The target was the biofilm development protein YmgB/AriR from Serratia.

Target sequence: MIDYSLYGLDNKDVELYREQIYNLVGKSVVQVLSSSKPITKQNILAYLIKEVERQPEDYCQKLHRAAIEVIGVSGR

Starting antibody Fv, numbered sequentially along each chain: VH: QVQLQESGPGLVKPSQTLSLTCSFSGFSLTDPLVGVGWIRQPSGKGLEWLAHIFATGVIYYNPSLKSRLTISKDTSKNQVSLKITSVTAADTAVYFCAHMTFLPSGERYWGQGTLVTVSS VL: DIQMTQSTSSLSASVGDRVTITCRASQSVSNRLNWYQQKPGKAVKLLIYFASYLQSGVPSRFSGSGSGTDYTLTISSLQQEDFATYFCQQAYSYPWTFGQGTKLEIK

The predicted pose of the binder on its target:
């Protein structure tokens, strides 16, 4: 279970964040494929890590950082 | 336990290239959330972040120094290297390497540092 | 680049004192703010991460607080081993930047 408060997000809103995280993962898959790279955990995370720096809004940065943890610790 | 150790030349002449190596144990650069970075501290001055390389191969450089920096990794040797070209006296500092993680709760460990002096 | 400012470069204090060290960011860093301790000849030690979380193995007399642009490190009862230089560092965006440091000296 991810502690969303470490990202500045409210743990009461988990269902909202999960939906938005799934959308970010979907976008990352499309972007990895568009770069002619295989879909791997490593390539998805490399994309998401770079995207954090591109986010103009603080909420979007928080959400990307939470998504990075969701994907990064999955399958452990 | 995570340990990092810097090695470098000690003394470098102006205009030459400074080469540094970070050798580490207790982790490997296989976790995509993990990276190694370089930070320096000139005598009596503050800390300046230089560069960071993740296990994924993602690299960030301090933009003020980017044209002179090259960071690379050798995952099988548990080593990360930094090169700084065209050094001047302003590059004299203690150089640290550090274990870094993208997670906020991840542990961060530093080496003890190695002094590099740029002098004729 | 986000500039980190520690307005006090040195502090004198006695064992047992309560000490506060402040750090200001040029823009919000959303609690992605770390505190480090540096002693001469020693590896830099992480004390506090995400503004207020105590790193494992760090004594409970250390605490962090703040949000947005303004952050504080507090030592509730200063010990002899706490005389060192303390740095804040933002991990919100690259380049990661540090405050200039606050040297805590024995009075």
């Amino acid at each position: 279970m991810i502690d969303y408060s470490l990202y500045g997000l409210d743990n009461k809103d988990v269902e909202l964040y999960r939906e938005q995280i799934y959308n970010l993962v979907g976008k990352s898959v499309v972007q990895v494929l568009s770069s002619s790279k295989p879909i791997t955990k490593q390539n998805i995370l490399a994309y998401l890590i770079k995207e954090v720096e591109r986010q103009p809004e603080d909420y979007c940065q928080k959400l990307h950082r939470a998504a990075i943890e969701v994907i990064g610790v999955s399958g452990r | 336990q995570v340990q990092l150790q810097e090695s470098g030349p000690g003394l470098v002449k102006p205009s030459q290239t400074l080469s540094l190596t970070c050798s580490f144990s207790g982790f490997s650069l296989t976790d995509p959330l993990v990276g190694v970075g370089w930070i320096r501290q000139p005598s009596g001055k503050g800390l300046e972040w230089l560069a960071h390389i993740f296990a994924t191969g993602v690299i960030y450089y301090n933009p003020s120094l980017k044209s002179r920096l090259t960071i690379s990794k050798d995952t099988s040797k548990n080593q990360v290297s930094l090169k700084i070209t065209s050094v001047t006296a302003a590059d004299t500092a203690v150089y640290f390497c550090a274990h870094m993680t993208f997670l906020p709760s991840g542990e961060r460990y530093w080496g003890q540092g190695t002094l590099v002096t740029v002098s004729s | 680049d986000i500039q980190m400012t520690q307005s006090t470069s040195s502090l004198s204090a006695s064992v047992g004192d309560r000490v506060t060290i402040t750090c200001r960011a040029s823009q919000s860093v959303s609690n992605r703010l770390n505190w480090y301790q540096q002693k001469p000849g020693k590896a830099v030690k992480l004390l506090i991460y995400f503004a207020s979380y105590l790193q494992s193995g760090v004594p409970s007399r250390f605490s962090g607080s703040g949000s947005g642009t303004d952050y504080t490190l507090t030592i509730s009862s200063l010990q002899q081993e706490d005389f060192a230089t303390y740095f804040c560092q933002q991990a919100y965006s690259y380049p990661w930047t540090f405050g200039q440091g606050t040297k805590l000296e024995i009075k």

All structures and effects on binding described here are a prediction model's estimates, presumably reasonable but never measured.

## Mutant 1

Light S30->E + R32->N replaced a serine hydrogen-bonded to target D58 and an arginine lying against the like-charged target R65. The result was a predicted loss, and the starting design remained the running best. The complex could not be modelled reliably, although a glutamate facing D58 would plausibly be repelled.

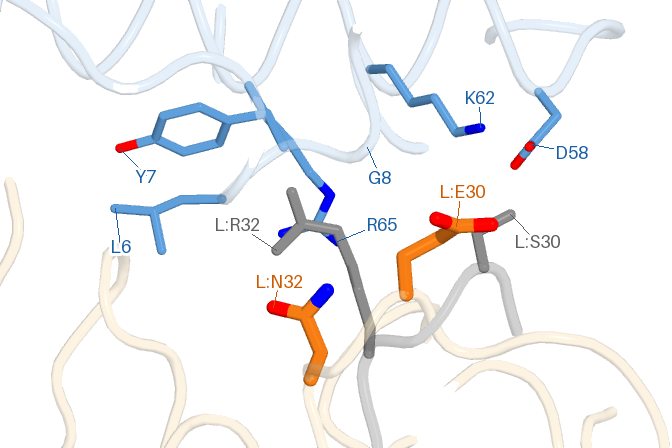
Light S30->E + R32->N near target D58 and R65, with old side chains in gray, new ones in orange and target residues in blue. Throughout, dashed lines are the polar contacts of just the one model drawn; the text goes by what most predictions agree on, which may be fewer bonds.

## Mutant 2

Heavy F102->Y + light R32->Q altered a ring packed against target I49, V52, R65 and I68, and the arginine beside R65. Predicted binding was essentially unchanged. The tyrosine kept only I49 and I68, while the glutamine grazed target L6 and R65, so reduced repulsion may have offset reduced packing.

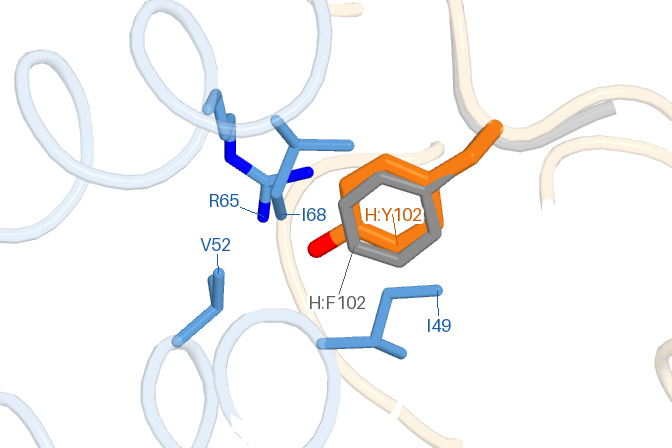
Heavy F102->Y with target I49, V52, R65 and I68.

## Mutant 3

Heavy Y60->W enlarged a residue that hydrogen-bonded to the backbone of target I49 and rested on E53. The prediction hardly moved. Tryptophan only brushed E53, but new packing of heavy V58 against I49 perhaps compensated.

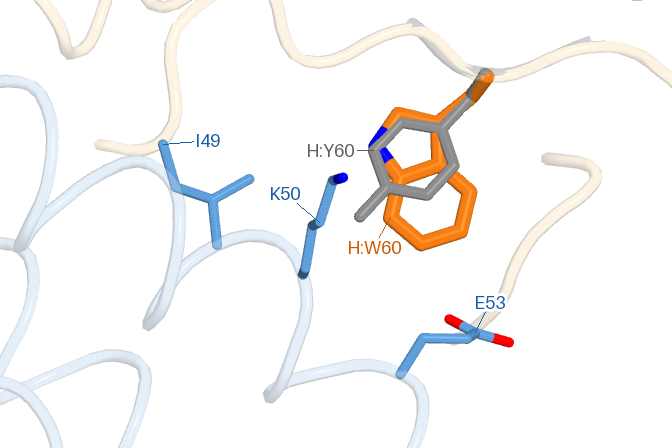
Heavy Y60->W with target I49, K50 and E53.

## Mutant 4

Heavy L33->N + Y60->L changed the leucine on target L45 and the tyrosine at I49 and E53. A large predicted loss followed, with no dependable binding geometry. Removing both a nonpolar contact and a hydrogen-bonding ring was the likely cause.

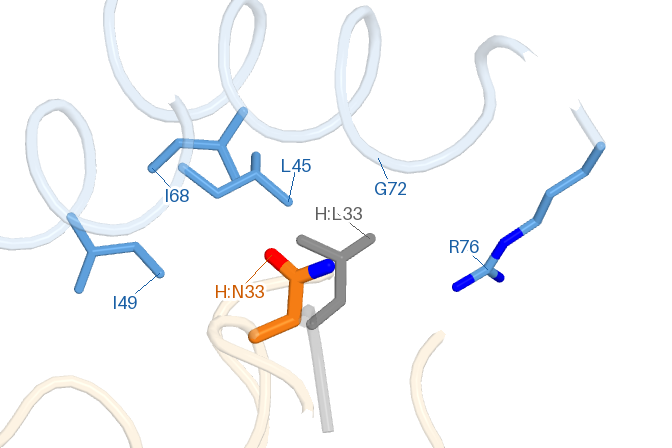
Heavy L33->N with target L45, I49, I68, G72 and R76.

## Mutant 5

Heavy V58->S exchanged a valine packed against target A46 and K50. This substitution alone produced a predicted loss. The antibody's placement was uncertain, but serine was probably too small and polar to cover that surface.

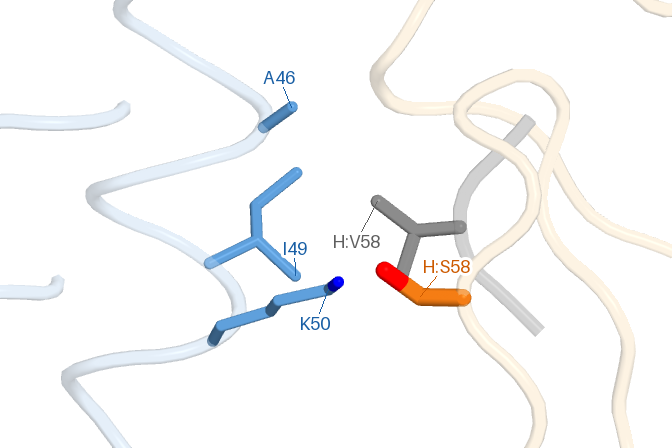
Heavy V58->S with target A46, I49 and K50.

## Mutant 6

Light S93->N lengthened a side chain that scarcely reached target E53. The predicted effect was neutral. Asparagine formed a hydrogen bond to target Q61, which may merely have replaced bonds to water.

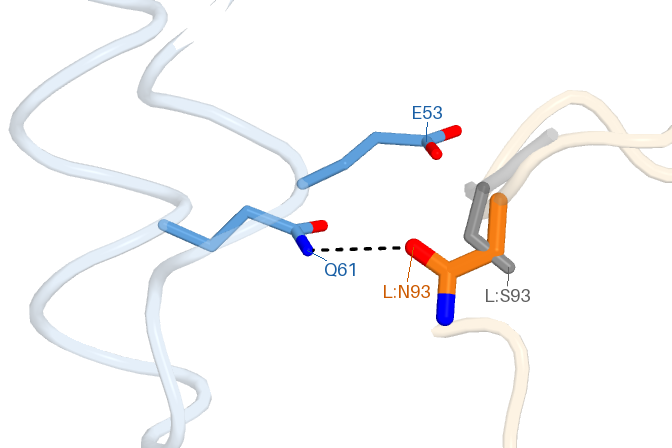
Light S93->N with target E53 and Q61.

## Mutant 7

Heavy V58->S + light F50->Y altered the valine on target A46 and K50 and a ring on L6. The pair gave a predicted loss and no trustworthy model of the complex. Since the serine alone had done likewise, the tyrosine's effect was unresolved.

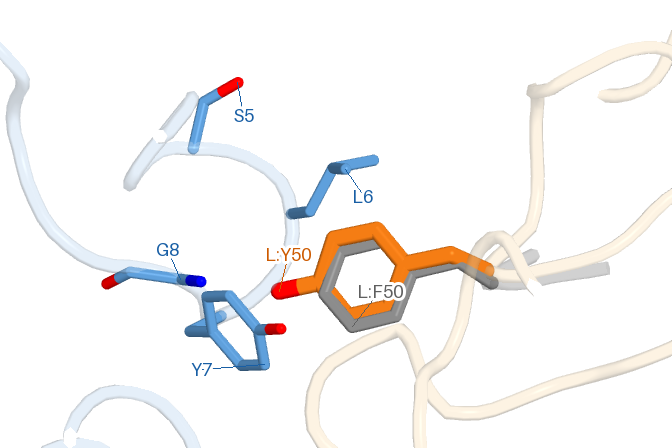
Light F50->Y with target S5, L6, Y7 and G8.

## Mutant 8

Light Y92->R + S93->R changed neighbouring CDR-L3 residues. The tyrosine had hydrogen-bonded to target D58 and Q61 and, through its backbone, to R65; the serine had grazed E53. A large predicted gain made this mutant the running best. Light R92 formed a salt bridge with D58 and hydrogen bonds to Q61 and R65, while light R93 only skimmed E53. Positive charge probably suited this acidic region, although neither substitution was tested alone.

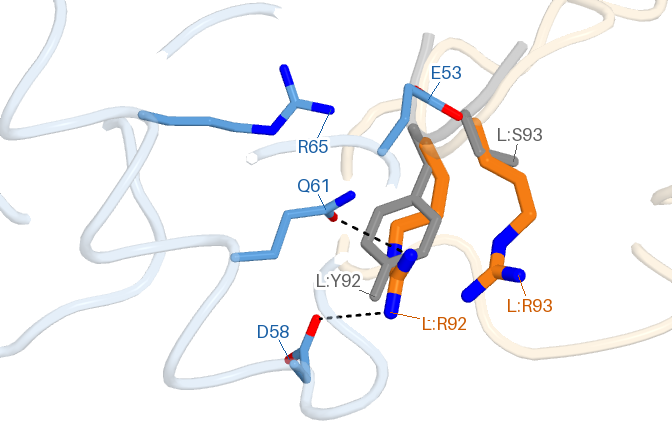
Light Y92->R + S93->R with target E53, D58, Q61 and R65.

## Mutant 9

Light F50->Y + Y94->F added a hydroxyl to the ring on target L6 and Y7 and removed one from the residue on E53. The outcome was a predicted loss. The contacts did not explain it: both rings kept their partners, light Y50 hydrogen-bonded to the backbone of target G8, and the light A91 backbone bonded to target R65.

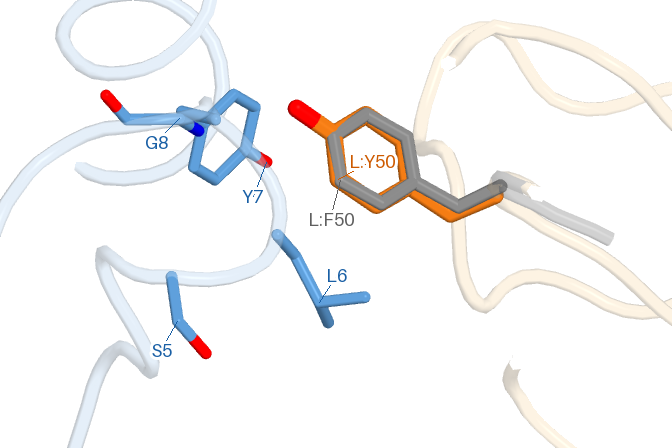
Light F50->Y with target S5, L6, Y7 and G8.

## Mutant 10

Light R32->N, now alone, removed the arginine lying against target R65. It brought a predicted loss despite relieving the like-charge pairing. Asparagine hardly reached R65, heavy L33 shifted from target L45 and G72 to I49 and I68, and heavy D31 lost its salt bridge to target R76. A longer side chain may have helped seat the antibody, consistent with the tolerance of glutamine in mutant 2.

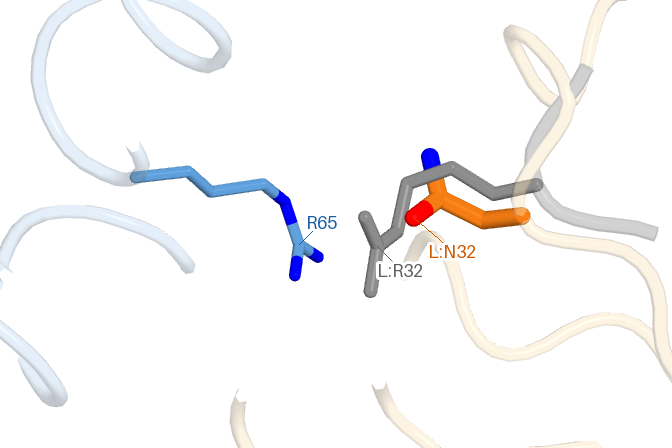
Light R32->N with target R65.

## Mutant 11

Light A91->D put an acid where alanine had made marginal contact with target R65. It yielded a predicted gain and joined the running best. The contact stayed marginal and offered no direct explanation, though longer-range attraction to R65 was possible.

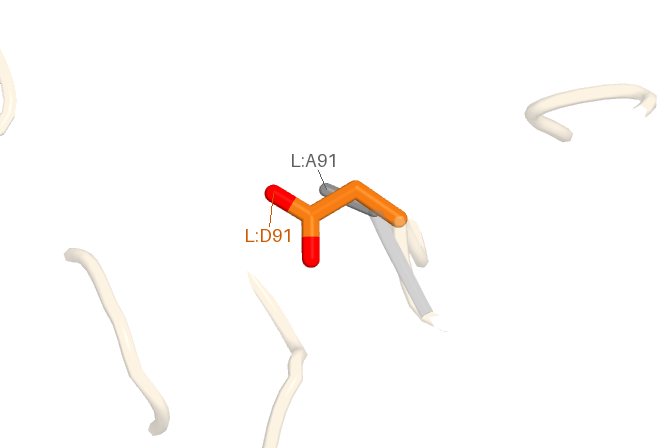
Light A91->D, with no target residue close enough to be drawn.

## Mutant 12

Heavy T56->Y + light R92->K replaced a threonine against target Q42, L45 and A46 and the arginine paired with D58. Together they caused a predicted loss. Lysine preserved the salt bridge, whereas tyrosine kept only Q42 and heavy V58 left target I49. The ring may have been too bulky, but its effect was not isolated.

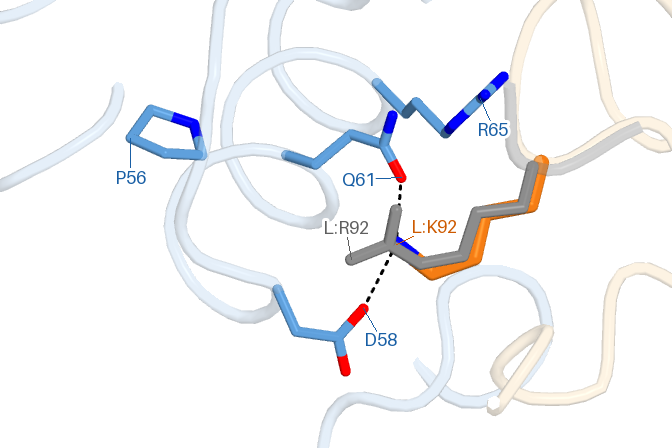
Light R92->K with target P56, D58, Q61 and R65.

## Mutant 13

Heavy F54->N + light Y94->F changed the rings on target I49 and E53, respectively. The predicted loss was large. Light F94 retained its contacts, but asparagine barely met I49, and heavy T56, V58 and Y60 each lost some packing. Heavy F54 therefore seemed to support its whole loop, although the light substitution may have contributed.

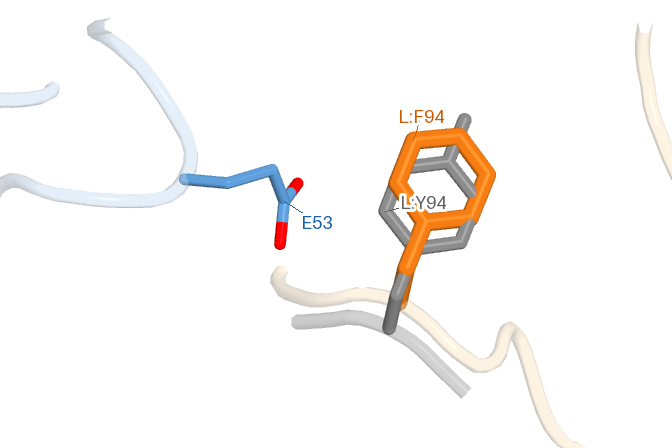
Light Y94->F with target E53.

## Mutant 14

Heavy L33->D + light D91->E replaced the leucine on target L45 and G72 and lengthened the acid near R65. This led to a large predicted loss. Heavy D33 formed a salt bridge with target R76, and the light E91 backbone hydrogen-bonded to R65. These bonds apparently could not replace nonpolar packing, in keeping with mutant 4.

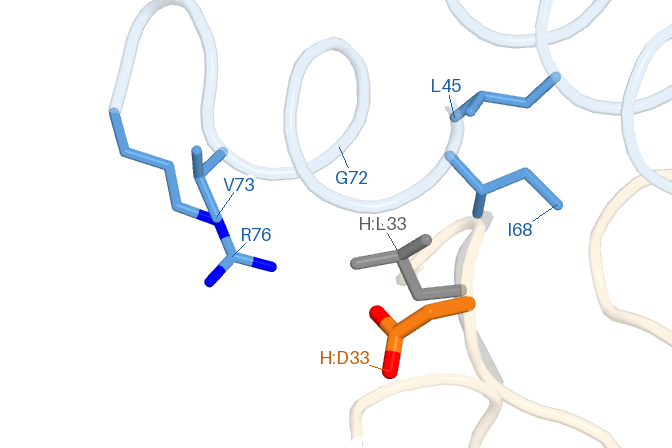
Heavy L33->D with target L45, I68, G72, V73 and R76.

## Mutant 15

Heavy F102->H + light Y94->V altered the phenylalanine on target I49 and I68 and the tyrosine on E53. A predicted loss resulted. Both new residues kept those partners, leaving the cause unclear; smaller side chains may have covered them less fully.

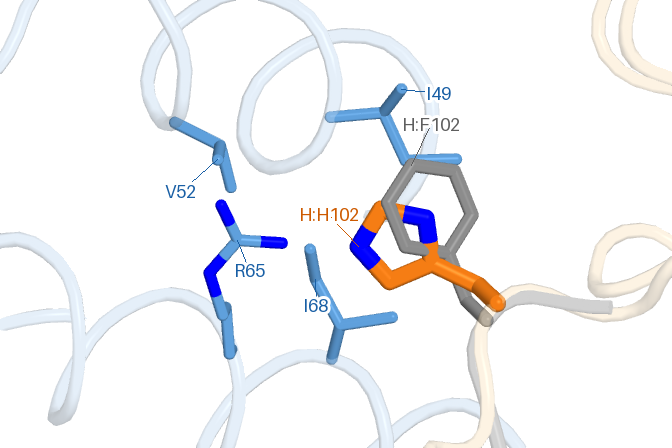
Heavy F102->H with target I49, V52, R65 and I68.

## Mutant 16

Light F50->H exchanged the ring lying across target L6, Y7 and G8. Predicted binding stayed level, and the running best was kept. Histidine hydrogen-bonded to the L6 backbone, which perhaps balanced the lost packing.

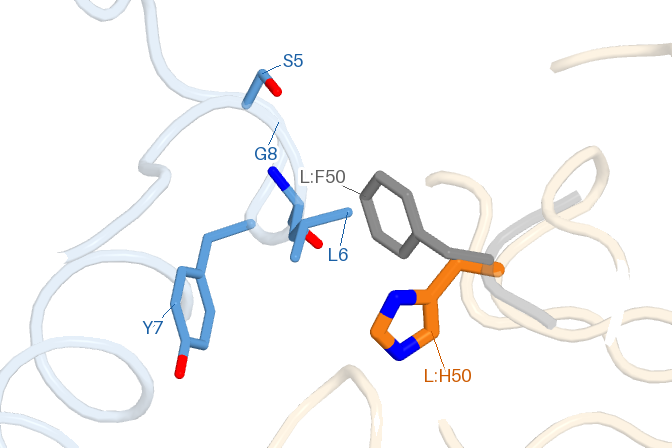
Light F50->H with target S5, L6, Y7 and G8.

## Mutant 17

Heavy V58->S + light Y53->H replaced the valine on target A46, I49 and K50 and a tyrosine that hydrogen-bonded to S5 and leaned on L6. The mutant suffered a large predicted loss. Serine only grazed A46, histidine lost the S5 bond, and heavy F54, T56 and Y60 shed contacts, suggesting that both patches had loosened.

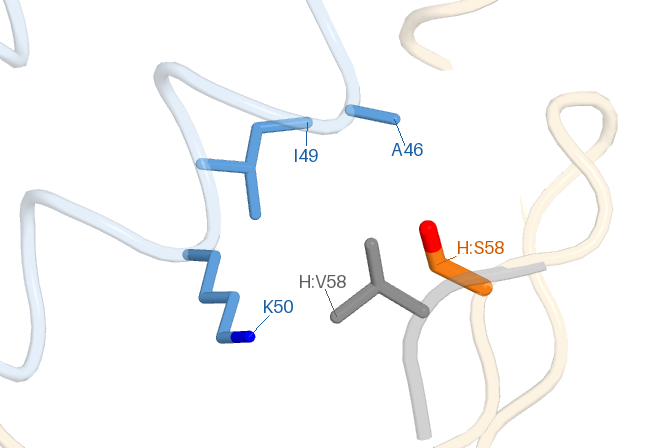
Heavy V58->S with target A46, I49 and K50.

## Mutant 18

Heavy P32->L + L103->I changed a proline on target K41 and L45 and a leucine on E69 and V73. With a predicted gain, this became the running best. Heavy L32 additionally reached target Q42, heavy T56 shifted its packing from Q42 to I49, and heavy I103 touched its partners only lightly. Broader coverage by the new leucine was a plausible but unisolated cause.

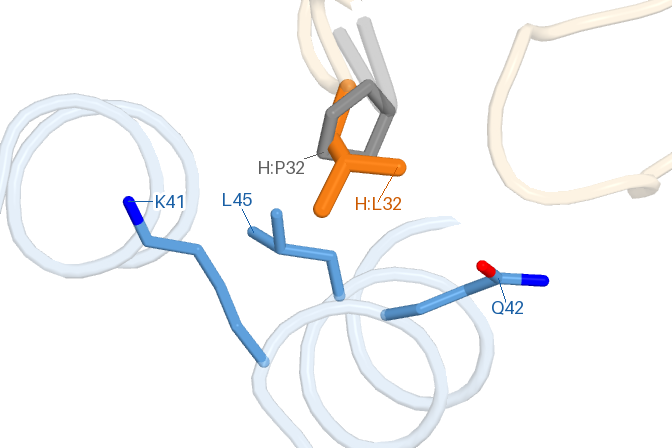
Heavy P32->L with target K41, Q42 and L45.

## The resulting design

Mutant 18 was the best overall, combining heavy P32->L + L103->I with light A91->D + Y92->R + S93->R for a large predicted gain over the start. Its interface was modelled with confidence.

Final sequence: VH: QVQLQESGPGLVKPSQTLSLTCSFSGFSLTDLLVGVGWIRQPSGKGLEWLAHIFATGVIYYNPSLKSRLTISKDTSKNQVSLKITSVTAADTAVYFCAHMTFIPSGERYWGQGTLVTVSS VL: DIQMTQSTSSLSASVGDRVTITCRASQSVSNRLNWYQQKPGKAVKLLIYFASYLQSGVPSRFSGSGSGTDYTLTISSLQQEDFATYFCQQDRRYPWTFGQGTKLEIK

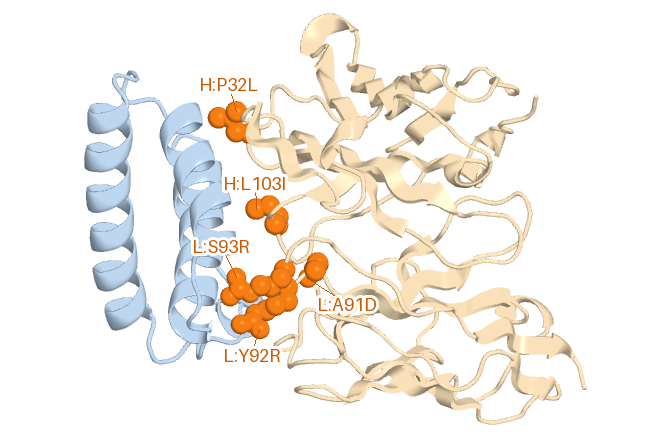
The final complex, with the target in pale blue, the antibody in pale orange and side chains that differ from the start as orange spheres.

On the heavy chain, the predictions favored largely nonpolar coverage of the target helices bearing L45, A46, I49 and I68: leucines at heavy 32 and 33, aromatic rings at 54, 60 and 102, and compact branched residues at 56 and 58. Heavy D31 complemented this with a salt bridge to target R76.

On the light chain, they favored positive charge facing target D58 and E53. Light R92 paired with D58, while light R93 ultimately hydrogen-bonded to the backbone of target E53 and Q55. Aspartate at light 91, a long side chain at 32, tyrosine at 94 and rings at 50 and 53 completed the preferred pattern, although several preferences rested on paired substitutions.

The predictions argued against serine at heavy 58 and asparagine at light 32 and, less directly, against small polar residues at heavy 33 or 54 and an acid at light 30. Added hydrogen bonds or salt bridges did not reliably bring a predicted gain, particularly when nonpolar packing was given up for them.